The target was an ENTH domain-containing protein from Phytophthora kernoviae, possibly just one domain of it: MNRQVLAEATSLHDGPVPVYLMEEIANTSKASARDAEKIADFMLGRLNKSNLNVKLKALQIISFCIREGGPAFTEAIREEEQELSAYLRT

The starting binder was a nanobody, numbered here sequentially along its chain: QVQLQESGGGLVQPGGSLRLSCAASGSIFIIDFFGWYRQAPGKQRELVAAITELRLKVYADSVKGRFTISRDNAKNTVYLQMNSLKPEDTAVYYCTAQDPSPRPEYWGQGTQVTVSS

The predicted pose of the binder on its target:
């Protein structure tokens, strides 16, 4: 999955994450462990952006992919657990 | 169909604290996302904080370190602990919820928070 699709899903524009993008990202992460790792890394990077809409969209995609995306995505997020846990404390 | 019931708003002095609560009813699923938005008179509505089912959280920069969002998944209830309140925090605060799967957002009726000496 290319970075332009992930950037569009977490755009600065008002409005929800498009359903078709959320589902496409989750399906891609389920089908490929390599892509799951790339998606996880991208979304964690988006959580560090100062724009709250971008952070919210990234968080929504992370949550959806943990539930619907398969174990490779969850494991990729868990490997970054220390960074994510520090973010959640603030 | 989800209904949201907010409580805990009121009048408080600067430096004071309030805790907002919002219970979601009508859903047979644990709510995927809860959010708190606020709107001051003459201003655009803004996101204050949001929390996922897994307790991942985001905060607006203006409230970070002063407000804490939390949830009780067994009760489908979200909380906003607001400490060190400032006059700038005066607004109507709205609870929002989003079911699993990208469903339409649900909104509460709002609760007034007024910070004034």
């Amino acid at each position: 999955m290319n970075r332009q699709v992930l950037a569009e899903a977490t755009s600065l524009h008002d409005g929800p994450v498009p359903v078709y993008l959320m589902e496409e990202i989750a399906n891609t992460s389920k089908a490929s462990a390599r892509d799951a790792e790339k998606i996880a890394d991208f979304m964690l990077g988006r959580l560090n952006k100062s724009n709250l809409n971008v952070k919210l969209k990234a968080l929504q995609i992370i949550s959806f992919c943990i539930r619907e995306g398969g174990p490779a995505f969850t494991e990729a997020i868990r490997e970054e657990e220390q960074e994510l846990s520090a973010y959640l404390r603030t | 169909q989800v209904q949201l019931q907010e409580s805990g708003g009121g009048l408080v002095q600067p430096g004071g604290s309030l805790r907002l609560s919002c219970a979601a009813s009508g859903s047979i699923f644990i709510i995927d996302f809860f959010g708190w938005y606020r709107q001051a008179p003459g201003k655009q509505r803004e996101l204050v904080a949001a929390i996922t089912e897994l307790r991942l959280k985001v905060y607006a920069d203006s409230v970070k370190g002063r407000f804490t969002i939390s949830r009780d998944n067994a009760k489908n209830t979200v909380y906003l602990q607001m400490n060190s309140l400032k006059p700038e925090d005066t607004a109507v605060y709205y609870c929002t919820a989003q079911d699993p799967s990208p469903r339409p957002e649900y909104w509460g009726q709002g609760t007034q928070v007024t910070v004034s000496s």

Every structure and binding change below was computed by a predictive model, not measured.

## Variant 1: Phe33 to Asp and Glu53 to Asp

With binder Phe33 and Glu53 both mutated to Asp, the predicted interaction with the target suffered. Neither this variant nor the starting design could be placed reliably on the target, so no contacts explained the loss. The starting design remained the incumbent, the best design so far.

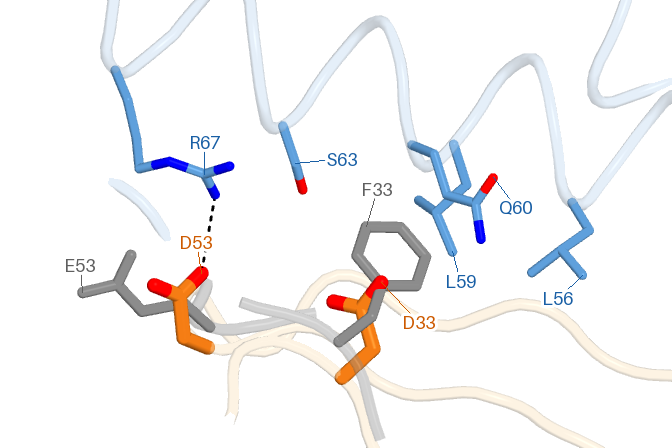
Phe33 to Asp and Glu53 to Asp, with old side chains in gray, new ones in orange, and target Leu56, Leu59, Gln60, Ser63 and Arg67 in blue. Throughout, dashed lines are the polar contacts of just the one model drawn; the text goes by what most predictions agree on, which may be fewer bonds.

## Variant 2: Phe33 to His and Val58 to Asp

The mutant combining Phe33 to His with Val58 to Asp was expected to bind less avidly than the incumbent. Its placement was again uncertain. Both mutations made hydrophobic positions more polar, perhaps removing useful binding surface, but their effects could not be separated. Neither was kept.

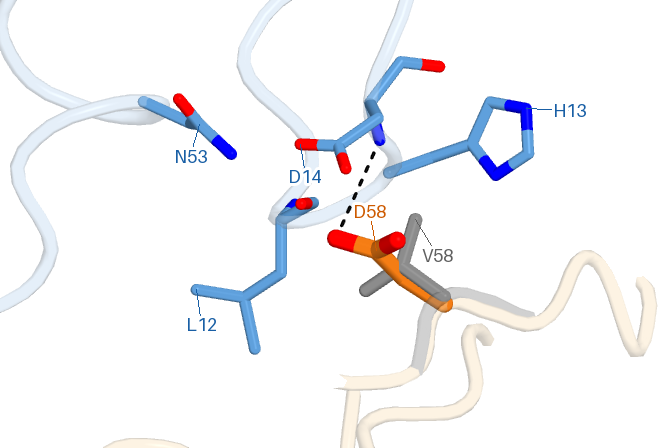
Val58 to Asp near target Leu12, His13, Asp14 and Asn53, with the old binder laid onto the new pose.

## Variant 3: Glu53 to Asp and Pro104 to Gly

Our model estimated that Glu53 to Asp together with Pro104 to Gly boosted binding. A well-defined complex now emerged, in which Asp53, in the binder's CDR2 loop, formed a salt bridge with target Arg67. Gly104, in CDR3, made no consistent contact, though replacing a rigid proline may have let that loop settle differently. Either mutation could have been responsible, and both passed into the new incumbent.

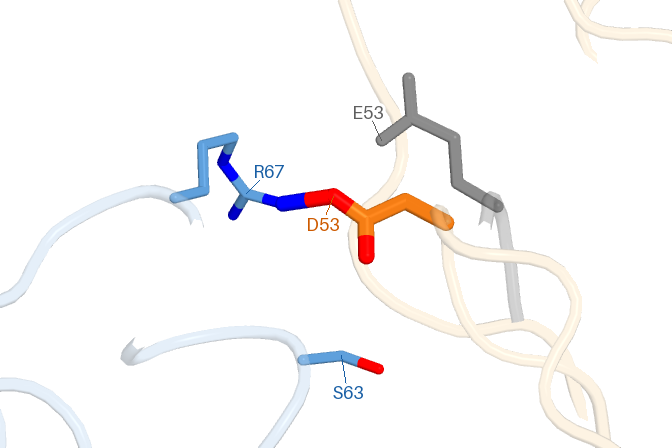
Glu53 to Asp, with target Ser63 and Arg67.

## Variant 4: Leu54 to Phe

The modelled interaction suffered badly when Leu54 was mutated to Phe. This CDR2 leucine had rested against Ser63 and Ile66 on a target helix, whereas the variant had no dependable binding position. The rigid aromatic ring was probably too bulky for the spot, and leucine stayed.

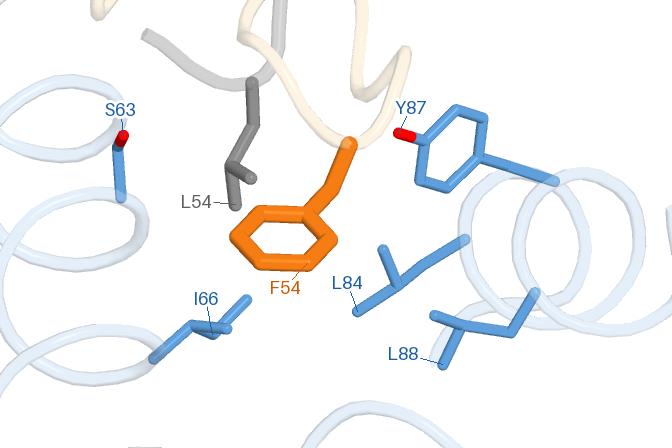
Leu54 to Phe, with target Ser63, Ile66, Leu84, Tyr87 and Leu88.

## Variant 5: Ser101 to Phe

The Ser101 to Phe mutant was predicted to bind about as well as the incumbent. Neither side chain at this CDR3 position engaged the target steadily, which suggested that the added ring had nothing to bury itself against. Binder Arg103 gained a contact with target Phe64 to no evident advantage, and the mutation was dropped.

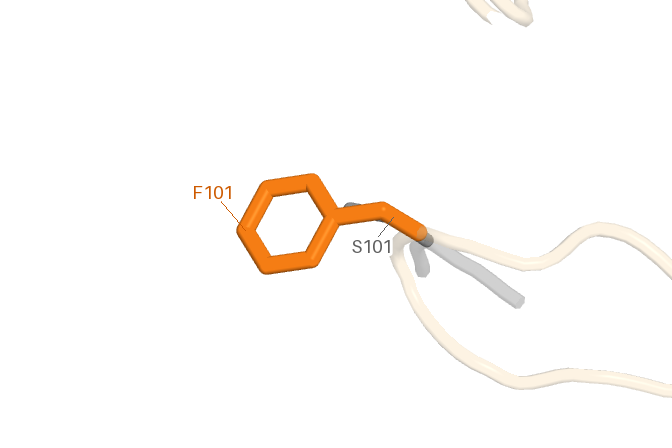
Ser101 to Phe, with no target residue close enough to be drawn.

## Variant 6: Leu54 to Val

By the model's estimate, Leu54 to Val diminished binding. Leucine's fit against target Ser63 and Ile66 gave way to an uncertain placement, although the penalty was milder than with Phe. Since a smaller and a larger hydrophobic residue had both lost ground, size appeared to matter here. The incumbent stood.

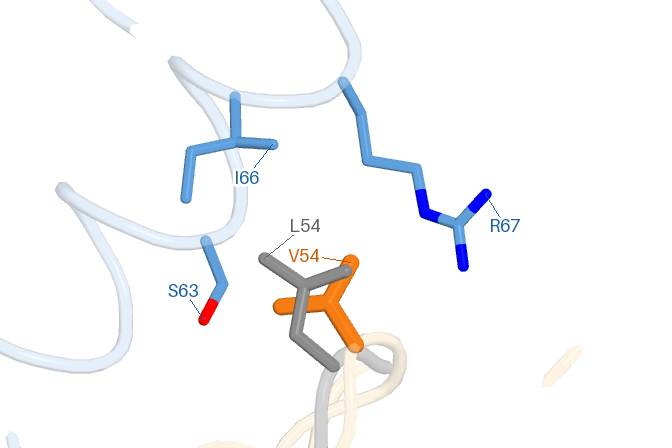
Leu54 to Val, with target Ser63, Ile66 and Arg67.

## Variant 7: Pro100 to Ala

The predicted interaction benefited from Pro100 to Ala. The CDR3 proline had made no lasting contact, while alanine just grazed target Val19, Glu23 and Arg67. Such faint contacts hardly explained the gain, which may instead have come from freeing the backbone from proline's ring. This variant became the incumbent.

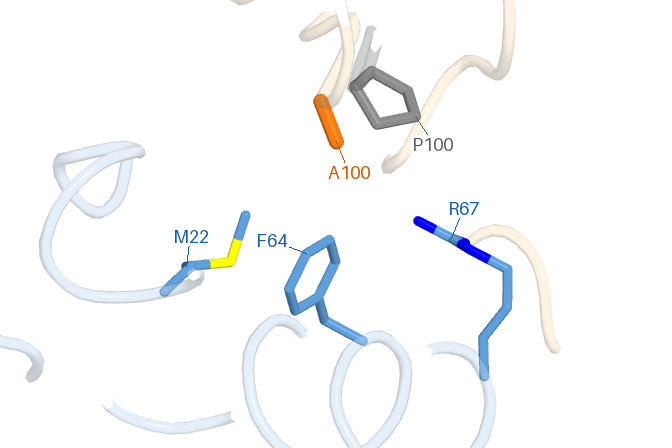
Pro100 to Ala, with target Met22, Phe64 and Arg67.

## Variant 8: Gln98 to Ile

The Gln98 to Ile mutant was expected to bind less avidly than the incumbent. In CDR3, Gln98 had lain against target Pro16 and hydrogen-bonded to target Gln60 and the backbone of Val17. Isoleucine touched target Pro16 and Val19, but its hydrocarbon side chain could not replace those bonds.

Elsewhere, binder Thr52 lost its hydrogen bond to target Ser63, and binder Lys57 lost its bonds to the backbone of target Tyr87 and Leu88. New contacts from binder Tyr37, Asp53 and Val58 to target Gly15, Ser63 and Lys55, respectively, apparently did not compensate. Glutamine was retained.

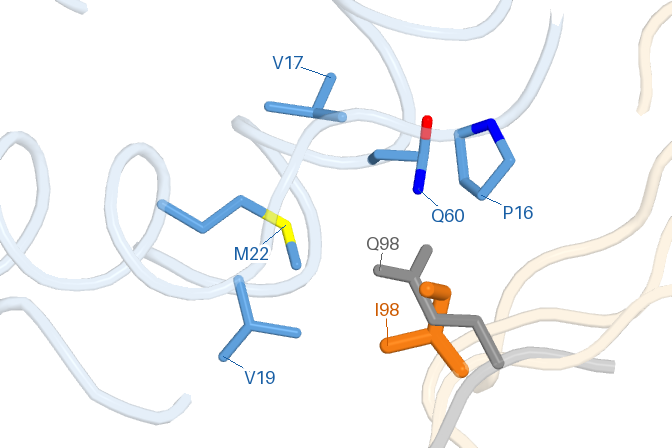
Gln98 to Ile, with target Pro16, Val17, Val19, Met22 and Gln60.

## Variant 9: Arg103 to Phe

Our model estimated that Arg103 to Phe sharply diminished binding. The CDR3 arginine had leaned on target Val19 and Glu23, forming a salt bridge with the latter. With phenylalanine, the binder could no longer be positioned with confidence, plausibly because an uncharged ring made a poor partner for the acidic glutamate. The mutation was discarded.

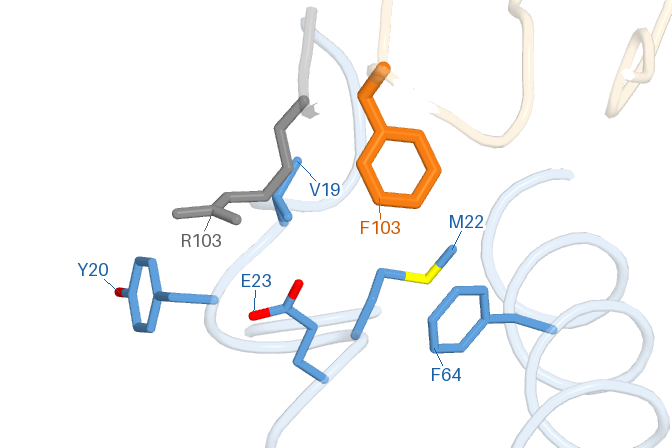
Arg103 to Phe, with target Val19, Tyr20, Met22, Glu23 and Phe64.

## Variant 10: Lys57 to Arg

The computed interaction benefited when Lys57 was mutated to Arg. Like lysine, the CDR2 arginine made a backbone-to-backbone hydrogen bond with target Tyr87 and bonded to the backbone of target Leu88. It also reached target Thr90, as did Thr68 of the binder's framework. The broader guanidinium group seemed to extend the interface while preserving the positive charge, and Arg57 was carried forward.

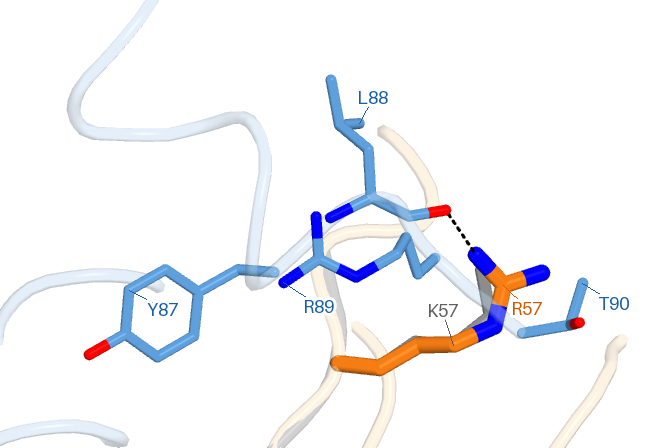
Lys57 to Arg, with target Tyr87, Leu88, Arg89 and Thr90.

## Variant 11: Val58 to Gln

The Val58 to Gln mutant was predicted to bind far less avidly than the incumbent. This CDR2 valine had nestled among target Leu52, Lys55, Leu56 and Tyr87, and the variant found no convincing pose. A longer, polar side chain was probably costly to bury in that largely hydrophobic patch. Valine stayed.

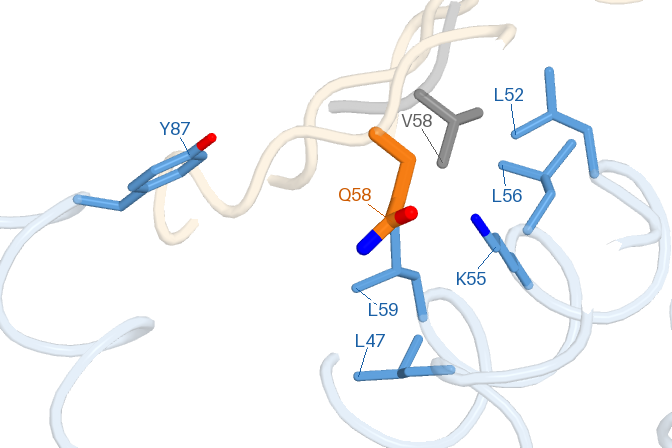
Val58 to Gln, with target Leu52, Lys55, Leu56, Leu59 and Tyr87.

## Variant 12: Thr52 to Ser

In the model, Thr52 to Ser greatly diminished binding. The CDR2 threonine had sat against target Leu59 and Ser63 and hydrogen-bonded to the latter, but with serine the complex became poorly defined. Serine retained the hydroxyl, so the missing methyl group probably mattered, either for packing or for holding the hydroxyl in place. The incumbent was unchanged.

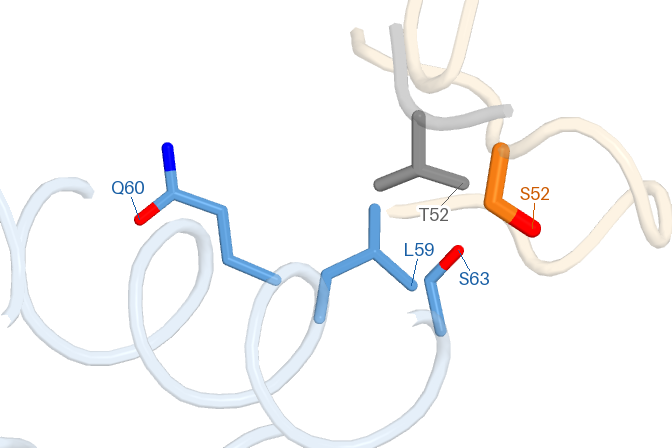
Thr52 to Ser, with target Leu59, Gln60 and Ser63.

## Variant 13: Asp32 to Leu

The predicted interaction between the target and the Asp32 to Leu variant benefited. In CDR1, aspartate's salt bridge with target Arg67 was exchanged for leucine's contact with target Phe64. Covering an aromatic surface may have been worth more than the charge pair, especially as binder Asp53 still partnered target Arg67. The variant took over as incumbent.

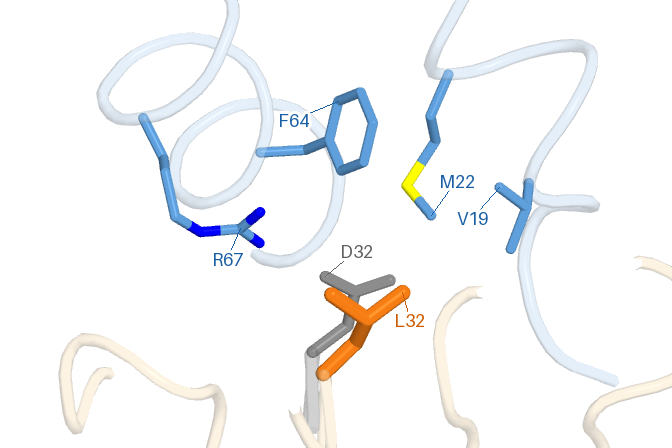
Asp32 to Leu, with target Val19, Met22, Phe64 and Arg67.

## Variant 14: Leu56 to Trp

With its Leu56 mutated to Trp, the binder was expected to bind much less avidly than the incumbent. The CDR2 leucine had contacted target Leu59, Tyr87 and Leu88. Tryptophan kept these neighbours and added target Ile62, Ile66 and Leu84, so the contacts alone did not explain the loss. Wedging so large a ring between target helices may have strained the fit. Leucine was kept.

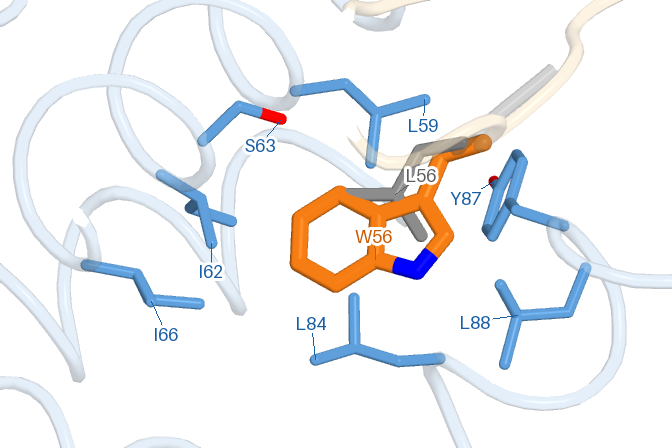
Binder Leu56 to Trp, with target Leu59, Ile62, Ile66, Leu84, Tyr87 and Leu88.

## Variant 15: Phe29 to Ser and Gln98 to Ile

Our model estimated that Phe29 to Ser combined with Gln98 to Ile severely diminished binding. Phe29, in CDR1, had made no regular target contact, whereas Gln98 had hydrogen-bonded to target Val17 and Gln60. The variant could not be placed reliably and was discarded. Gln98 to Ile alone had been less damaging, so Phe29 may have supported its loop, though the incumbent had also changed since then.

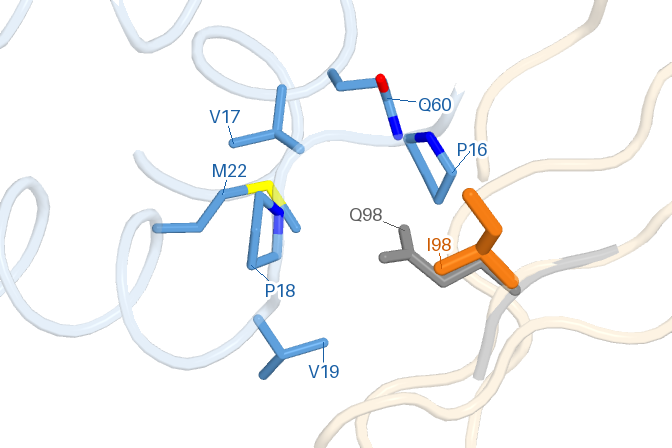
Gln98 to Ile near target Pro16, Val17, Val19 and Gln60, with the variant laid onto the earlier design's pose.

## Variant 16: Leu54 to Ile

The predicted interaction was essentially unaffected by Leu54 to Ile. Isoleucine kept the contact with target Ser63 but not with Ile66, and binder Val58 lost touch with target Lys55. Alongside the Phe and Val results, this suggested that a leucine-sized side chain mattered more than the Ile66 contact itself. The incumbent was retained.

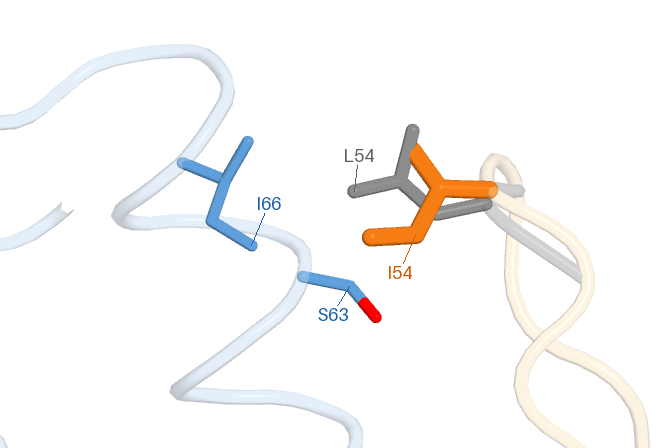
Leu54 to Ile, with target Ser63 and Ile66.

## The resulting design and its lessons

The best design overall was variant 13, which carried Asp32 to Leu, Glu53 to Asp, Lys57 to Arg, Pro100 to Ala and Pro104 to Gly. It was predicted to bind far better than the starting design, through a confidently modelled interface.

Its sequence was: QVQLQESGGGLVQPGGSLRLSCAASGSIFIILFFGWYRQAPGKQRELVAAITDLRLRVYADSVKGRFTISRDNAKNTVYLQMNSLKPEDTAVYYCTAQDASPRGEYWGQGTQVTVSS

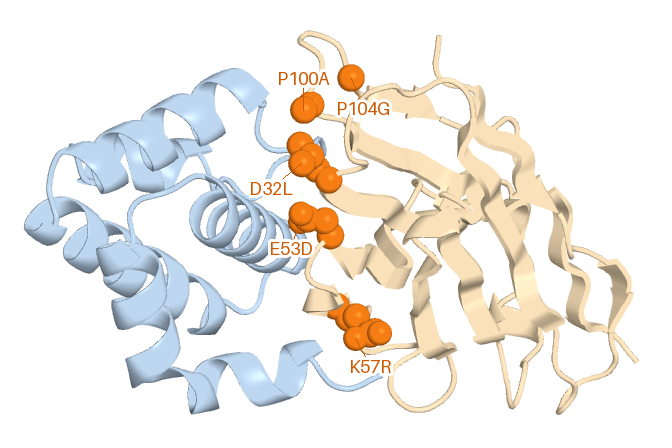
The whole final complex, with the target in pale blue, the binder in pale orange and the side chains that differ from the start as orange spheres.

The predictions favored a binder whose CDR2 carried most of the interface, fitting closely against the target's helices. They preferred threonine at binder position 52 for both packing and hydrogen bonding, Leu or Ile at 54, leucine over a bulky ring at 56, and a compact hydrophobic valine at 58. Around this core, Asp53 paired with target Arg67, while Arg57 bonded to the target backbone at Tyr87 and Leu88 and reached Thr90.

Outside CDR2, the model favored a hydrophobic residue at binder position 32, facing target Phe64, and a hydrogen-bonding glutamine at 98, linking target Val17 and Gln60. Binder Phe33 covered target Pro16 and Gln60, although it was never mutated alone. In CDR3, alanine was preferred to proline at 100, and Gly104 was tested only alongside Asp53. Arginine fared much better than phenylalanine at 103, even though it was not among the final design's steady contacts.

The predictions argued against large aromatics at binder positions 54 and 56, trimming the side chains at 52 or 54, placing a polar residue at 58, and giving up the hydrogen bonds at 98. What they favored on this target was snug, moderately sized hydrophobic side chains, bordered by polar groups with specific partners.